# Nanobody variants against a DUF1436 domain-containing protein

This site on a gammaproteobacterial DUF1436 domain-containing protein mixes aromatic rings, charged side chains and exposed loop backbone. A binder has to cover the nonpolar surface while replacing the hydrogen bonds that polar groups lose when water is displaced.

Target: MTFNKDQDYWTRCYCTNEFLLIETQSGLGMVAADNLFPPHLLPPDIDNQSIGETILQALSDSRTLTVKECETFFDFEKGKEEYAAWVAMLMEKYGYKTKKSLFKNMKNCGIHCFNGVITISPTRHEKLEGWGREKGDGIEDVILSVDSSPTEIGAGLRLALSRCKG

Starting nanobody: EVQLLESGGGEVQPGGSLRLSCAASGFSVDDHEMSWYRQAPGKQREWVSHITFLGRTVYAESVKGRFTISRDNAKNTLYLQMSSLRAEDTAVYYCARPYFIRKVLPGVWGQGTLVTVKP

In silico complex, binder last:
């Protein structure tokens, strides 16, 4: 896979005891899940090589949108509908009976590729459906080369997930 | 408590300038991604500008070249410098600290400050 030096590529991982979800994010500075590319739903105990291959594929699908494309892509009402559908899909597929049970122990890591560097950013679970970061919070990013093996990239995500707080 | 308080709104003539401030408490503005949004009468809230975790700035096309987002760590304040204002910039402006869930979404909002550009 080839990544352009001056282009940002984004994906995000959500992890519970039932699944490891990796999905492509696209946009123009600000990014969101790109529904052209369905989420990759993996077993939570899958091997690191498979994780790394999935991350690289999801990153390669990340699009830098034009300003015109962003007008519809970031539509607030459409975004609310897409989010509700995503939640409903996860609850049905994995047998969660409430949103609380789905989100309570969910971990969230951002993944960014720019200029040959992959940065995996763990987060703090701050509200039921909200994650964040702040400097000095004791949470460190995992930094990798885009040329790292899929196994190394997968191990990097596991390390980042272990650093998530909340 | 995490709180955001906007100020600096007011009335201005077309072509004029305003600087909006967003005073933060309970967290450091340079440690978080921060955004400005606006809501014109009868319209849905729309994104205006964003400053990323690493300090990269991004703007909606309608304001690019006219608005500048910045922050001052010593004052714990986010700014939106607006220039060459037009009637269509009339709106209540909100600062936000987003949460990360499928996209960068506003998690904490200020109460807003009104900007009116007289025709």
């Amino acid at each position: 896979m080839t990544f352009n030096k001056d282009q940002d590529y984004w994906t995000r991982c959500y992890c519970t005891n039932e699944f490891l979800l990796i999905e492509t994010q696209s946009g123009l500075g600000m990014v969101a899940a790109d529904n052209l590319f369905p989420p990759h739903l993996l077993p939570p105990d899958i091997d690191n090589q498979s994780i790394g291959e999935t991350i690289l594929q999801a990153l390669s699908d990340s699009r830098t949108l034009t300003v015109k494309e962003c007008e519809t892509f970031f539509d607030f009402e459409k975004g609310k509908e897409e989010y509700a559908a995503w939640v409903a899909m996860l609850m049905e597929k994995y047998g969660y009976k409430t949103k609380k049970s789905l989100f309570k122990n969910m971990k969230n890591c951002g993944i960014h590729c720019f200029n040959g560097v992959i940065t995996i950013s763990p987060t703090r679970h701050e509200k039921l459906e909200g994650w964040g970061r702040e400097k000095g919070d004791g949470i460190e990013d995992v930094i990798l080369s885009v040329d790292s093996s899929p196994t190394e990239i997968g191990a990097g995500l596991r390390l980042a997930l272990s650093r998530c707080k909340g | 408590e995490v709180q955001l308080l906007e100020s600096g709104g007011g009335e201005v003539q077309p072509g004029g300038s305003l600087r909006l401030s967003c005073a933060a408490s309970g967290f450091s503005v340079d440690d978080h991604e921060m955004s400005w949004y606006r809501q014109a009468p009868g319209k849905q809230r729309e994104w205006v500008s964003h400053i990323t975790f690493l300090g990269r700035t991004v703007y909606a096309e309608s304001v690019k070249g006219r608005f500048t987002i910045s922050r001052d760590n010593a004052k714990n304040t986010l700014y939106l410098q607006m220039s060459s204002l037009r009637a269509e910039d009339t709106a209540v402006y909100y600062c936000a600290r987003p949460y990360f869930i499928r996209k960068v979404l506003p998690g904490v909002w200020g109460q807003g400050t009104l900007v009116t550009v007289k025709p």

Every structure and outcome here came from computational prediction, and none was measured. Each mutant was compared with the template, meaning the best design up to that point. Numbering is sequential along each chain, and residues are the nanobody's unless marked as the target's.

## CDR3 and the target's aromatic patch

Introduced into this binder, Y99K+R102A was a predicted setback for binding. Y99 had rested against target K127 and G130, while R102 had formed a salt bridge with target E23 and lain against target A33, Y83 and W86. The mutant could not be placed reliably, so its contacts were unknown, although losing so much side chain at 102 plausibly contributed.

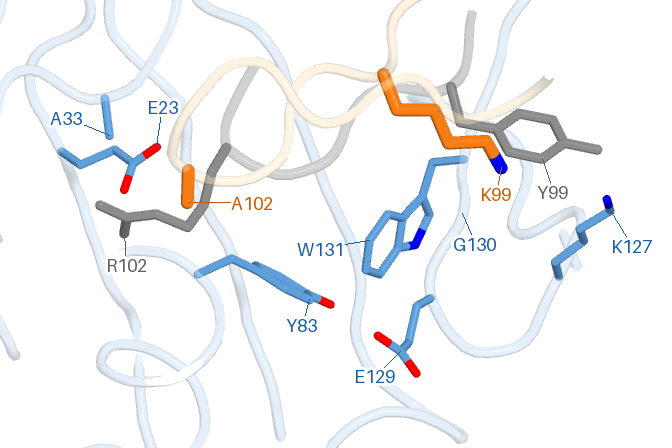
R102A and Y99K are shown with old side chains in gray, new ones in orange and target residues, including E23, Y83 and K127, in blue. Only one of the repeated predictions is pictured each time, with dashes for its possible hydrogen bonds; the text follows the consensus of the predictions, so the two can differ.

Y99T+R102Y appeared inconsequential for predicted binding, and the template stayed. T99 only grazed target W131. Y102 gave up the salt bridge but kept arginine's packing and its hydrogen bonds to target Y14, A33 and N35, suggesting that a large polar ring could stand in for the charged side chain.

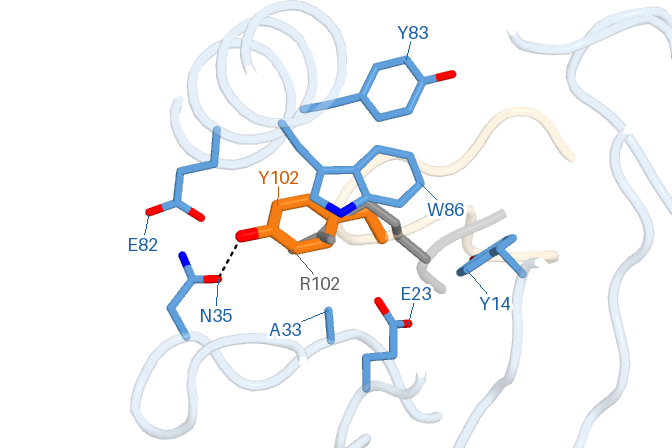
R102Y is shown with target E23, A33, N35, Y83 and W86.

## Charged target loops and the surface beside CDR3

Taken alone, the D31Y+P106D mutant was predicted to bind far more tightly, and it became the template. Y31 added packing against target R133 and removed a negative charge beside target E134. D106 formed a salt bridge with target K127, where proline had made no lasting contact. Both edits plausibly improved charge matching, but the pose also shifted, and neither could be credited alone.

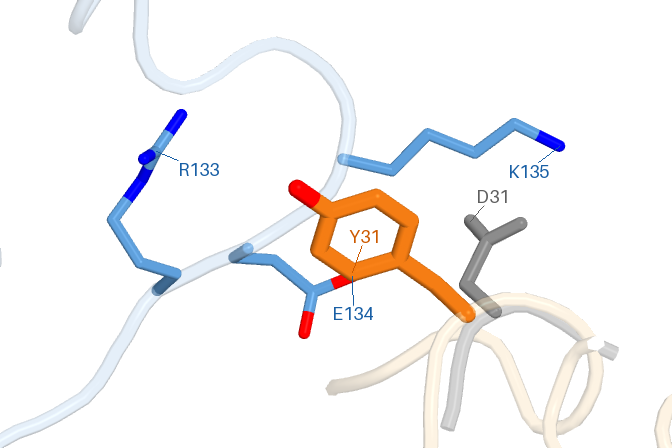
D31Y is shown with target R133, E134 and K135, with the old binder laid onto the new pose.

All told, the Y99F+I101T mutant bound more weakly in the prediction. Without its hydroxyl, F99 lost a hydrogen bond to target N108. The smaller, more polar T101 still touched target W131 but no longer reached target Y83 or E129. F100 also lost hydrophobic packing, so the cost may have been spread along CDR3.

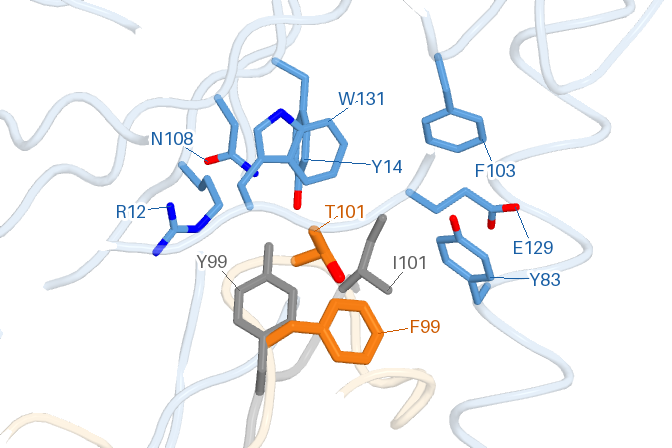
I101T and Y99F are shown with target Y83, N108, E129 and W131.

S28H+R56N was expected to leave binding about as it was and was not kept. H28 retained serine's backbone hydrogen bond to target E134 and added a side-chain bond, while N56 lost arginine's salt bridge to target D8. The effects may have cancelled, or both may have been small.

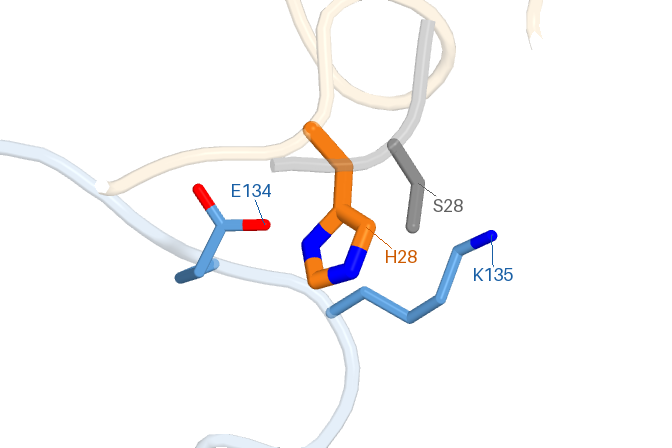
S28H is shown with target E134 and K135.

The predicted effect of H32K+L105I on affinity was detrimental. K32 replaced a hydrogen bond to target E134 with a salt bridge, and I105 extended its packing from target F76 to target G79 and K80. These apparent gains did not explain the result, though S28, Y99 and F100 all lost contacts.

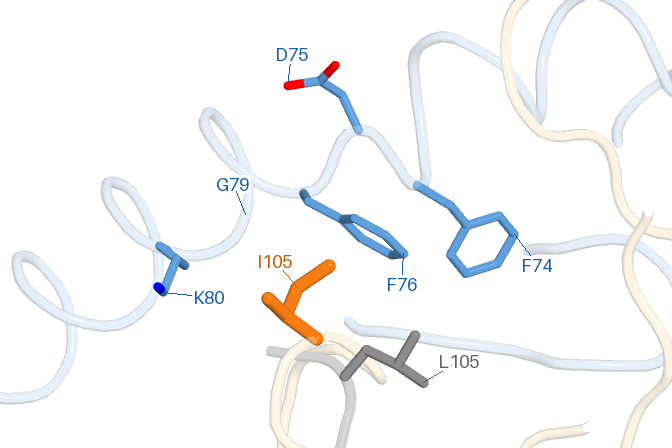
L105I is shown with target F76, G79 and K80.

Introduced into the template, Y31N+I101F was a large setback for computed binding. N31 traded packing on target R133 for hydrogen bonds to target E134 and K135. F101 reached additional aromatic residues, target Y14, W86 and F103, while D30 lost its salt bridge to target K135. Accommodating the larger ring, or giving up Y31, may have cost more than the new contacts returned.

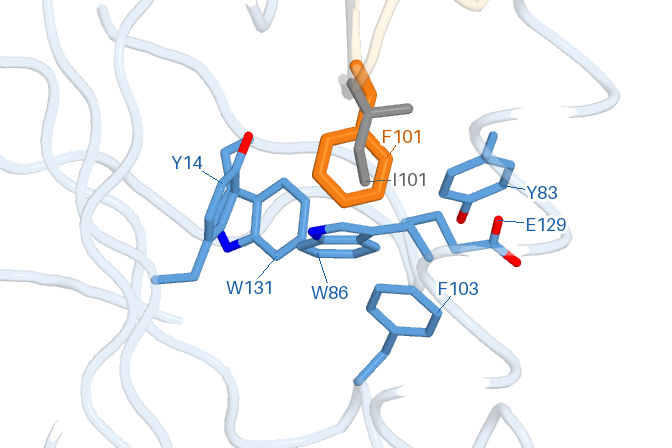
I101F is shown with target Y14, Y83, W86, F103 and W131.

H32M+I101D appeared highly detrimental to modelled binding, and no dependable pose emerged. Methionine could not be expected to reproduce the H32 hydrogen bond to target E134. Aspartate put a charge where isoleucine had lain against target Y83 and W131, probably a costly place to strip water from a carboxylate.

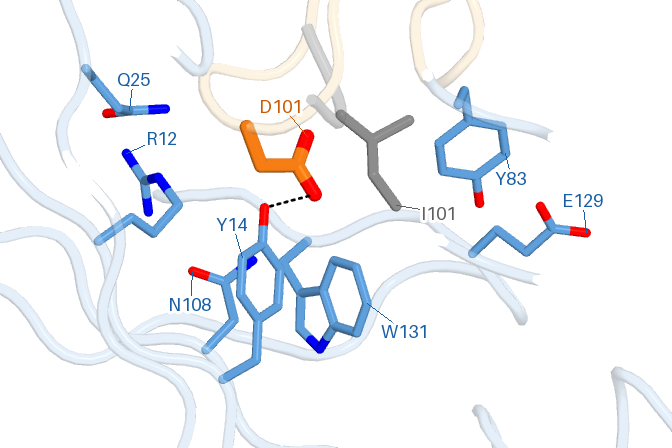
I101D is shown with target Y14, Y83, E129 and W131.

The S28V+K103Y mutant was predicted to bind far less tightly than the template. V28 stayed against target K135 but lost the backbone hydrogen bond to target E134. Y103 exchanged lysine's salt bridge with target E82 for hydrogen bonds to the backbone of target D75 and F76. The pose shifted and F100 left target M30 and A32, perhaps to make room for the ring.

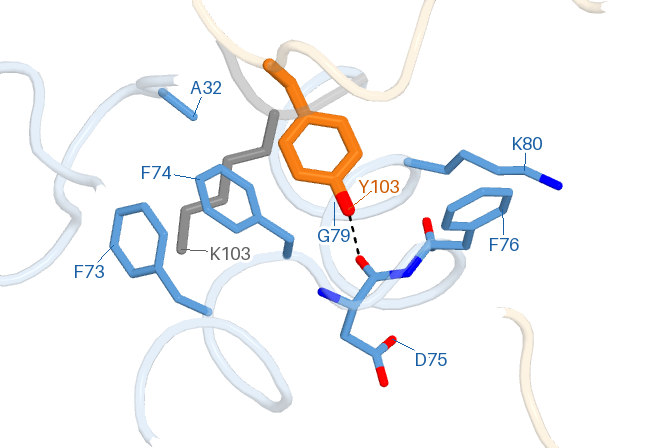
K103Y is shown with target F73, D75, F76 and G79.

## CDR2 and its target surface

All told, the T52N+G107A mutant bound far more strongly in the prediction and became the template. T52 had only brushed target G29, whereas N52 packed against it and hydrogen-bonded to its backbone, which glycine leaves accessible. L54 gained contact with target W10, and Y99 with target G130 and W131. Position 107 made no persistent contact either way, but alanine may have stiffened CDR3.

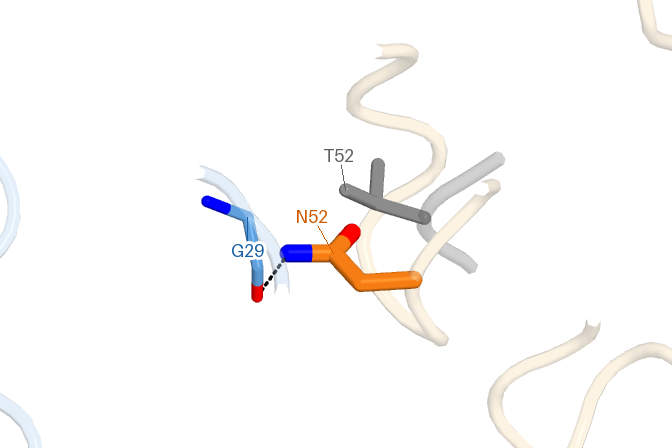
T52N is shown with target G29.

R56L+R102Q was expected to weaken binding. L56 lost the salt bridge to target D8 and the packing on target F114. Q102 kept much of arginine's packing but offered target E23 a hydrogen bond in place of a salt bridge. Removing both positive charges from acidic partners was a plausible cause, although Y99 also lost contacts.

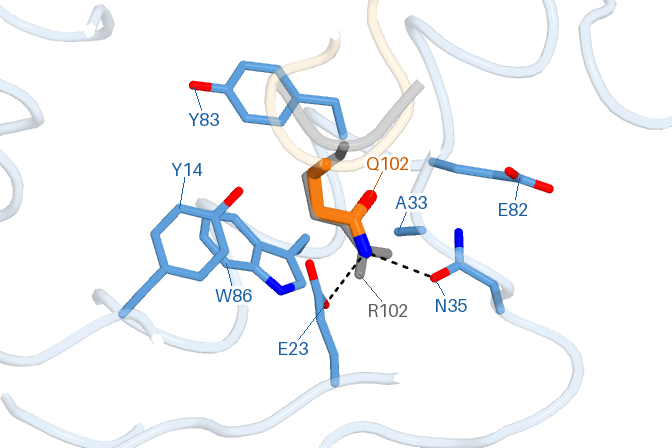
R102Q is shown with target E23, A33, N35, Y83 and W86.

The computed effect of R56N+Y59K on affinity was detrimental. N56 no longer reached target D8 or F114, while position 59 only skimmed target V67 before and after. N52 also lost its hydrogen bond and L54 its packing. R56N had been tolerated alongside S28H, so the difference could have reflected either the newer template or the partner edit.

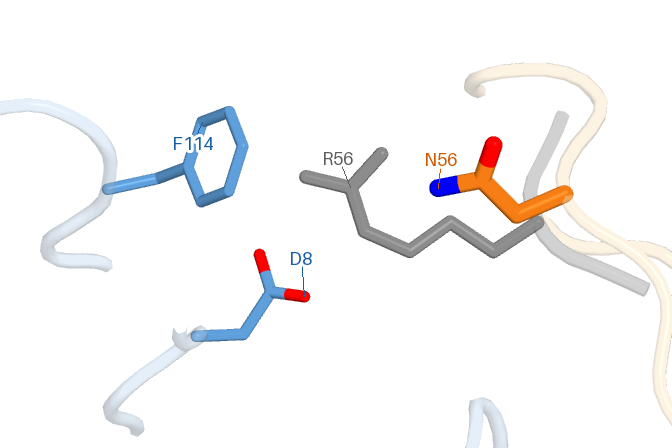
R56N is shown with target D8 and F114.

## The flanks of CDR3 and neighbouring CDR1

Introduced into this template, V104I+L105I was a predicted setback for binding. Position 104 moved from target K80 and Y83 to target M30, F74 and F76, while position 105 moved from target F76 to target K80. Even these conservative edits rearranged the packing, suggesting that shape mattered as well as hydrophobicity.

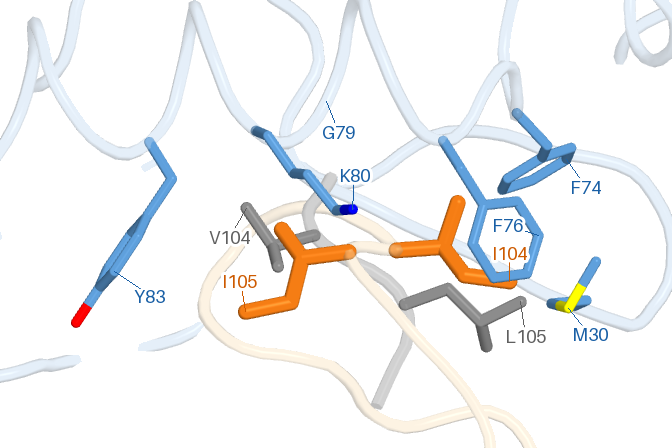
V104I and L105I are shown with target M30, F74, F76, K80 and Y83.

H32K+Y99Q appeared strongly detrimental to predicted binding. K32 again formed a salt bridge with target E134, but S28 and Y31 lost contacts with that residue, as though lysine competed with its neighbours. Q99 gave up tyrosine's packing on target G130 and W131 and its hydrogen bond to the latter's backbone.

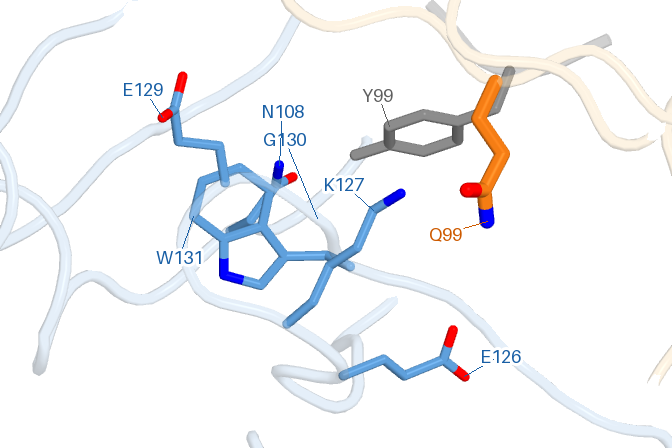
Y99Q is shown with target E129, G130 and W131.

Taken alone, the P98L+K103N mutant was predicted to bind more tightly, and it became the template. L98 settled against target M30, where proline had lacked steady contact in the previous template. N103 left lysine's partner, target F73, to lie against target G79 and hydrogen-bond to target E82. Added nonpolar burial or a neater polar fit may have outweighed the packing that I101 lost.

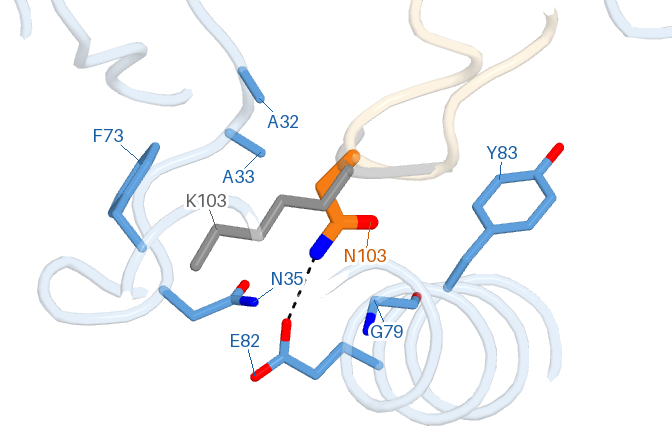
K103N is shown with target F73, G79 and E82.

All told, the Y99F+F100V mutant bound about as well in the prediction and was not adopted. V100 kept contact with target M30, A32 and F76 but lost target F74. F99 let go of target G130 and W131, so the contacts did not explain the tolerance.

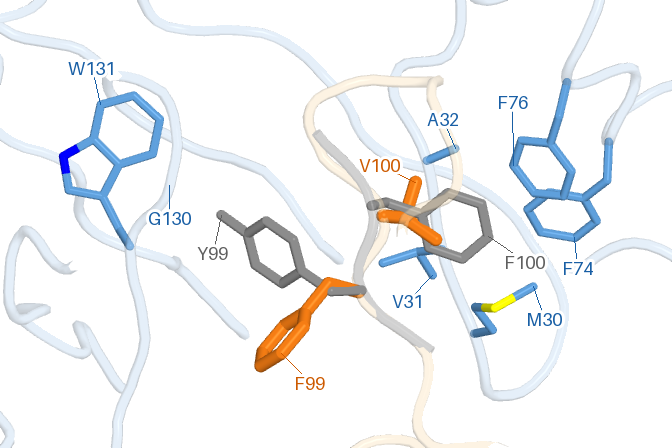
F100V and Y99F are shown with target M30, A32, F74, F76 and W131.

## The whole interface

The best design carried D31Y+T52N+P98L+K103N+P106D+G107A. Its interface was confidently modelled, and its predicted binding was far better than the starting nanobody's.

Best design: EVQLLESGGGEVQPGGSLRLSCAASGFSVDYHEMSWYRQAPGKQREWVSHINFLGRTVYAESVKGRFTISRDNAKNTLYLQMSSLRAEDTAVYYCARLYFIRNVLDAVWGQGTLVTVKP

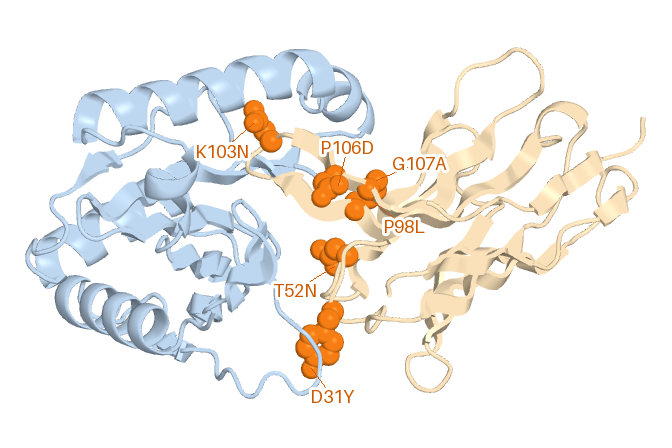
The final complex is shown with the target in pale blue, the binder in pale orange and side chains that differ from the start as orange spheres.

The predictions favored a CDR3 with well-fitted nonpolar side chains: L98 and F100 against target M30, I101 and V104 against target Y83, and L105 against target F76. Position 102 suited a large residue able to pack and hydrogen-bond, either arginine or tyrosine. Around this core, they favored Y31 and H32 beside target E134, asparagines at 52 and 103 facing target G29 and E82, and complementary charges, with R56 at target D8 and D106 at target K127.

They disfavored mutants with polar, charged or aromatic replacements at 101, lysine or methionine at 32, alanine or glutamine at 102, tyrosine at 103, or isoleucine at 104 and 105. Because edits came in pairs, each preference remained an inference. Overall, the predictions argued against adding a local contact at the expense of its neighbours' fit.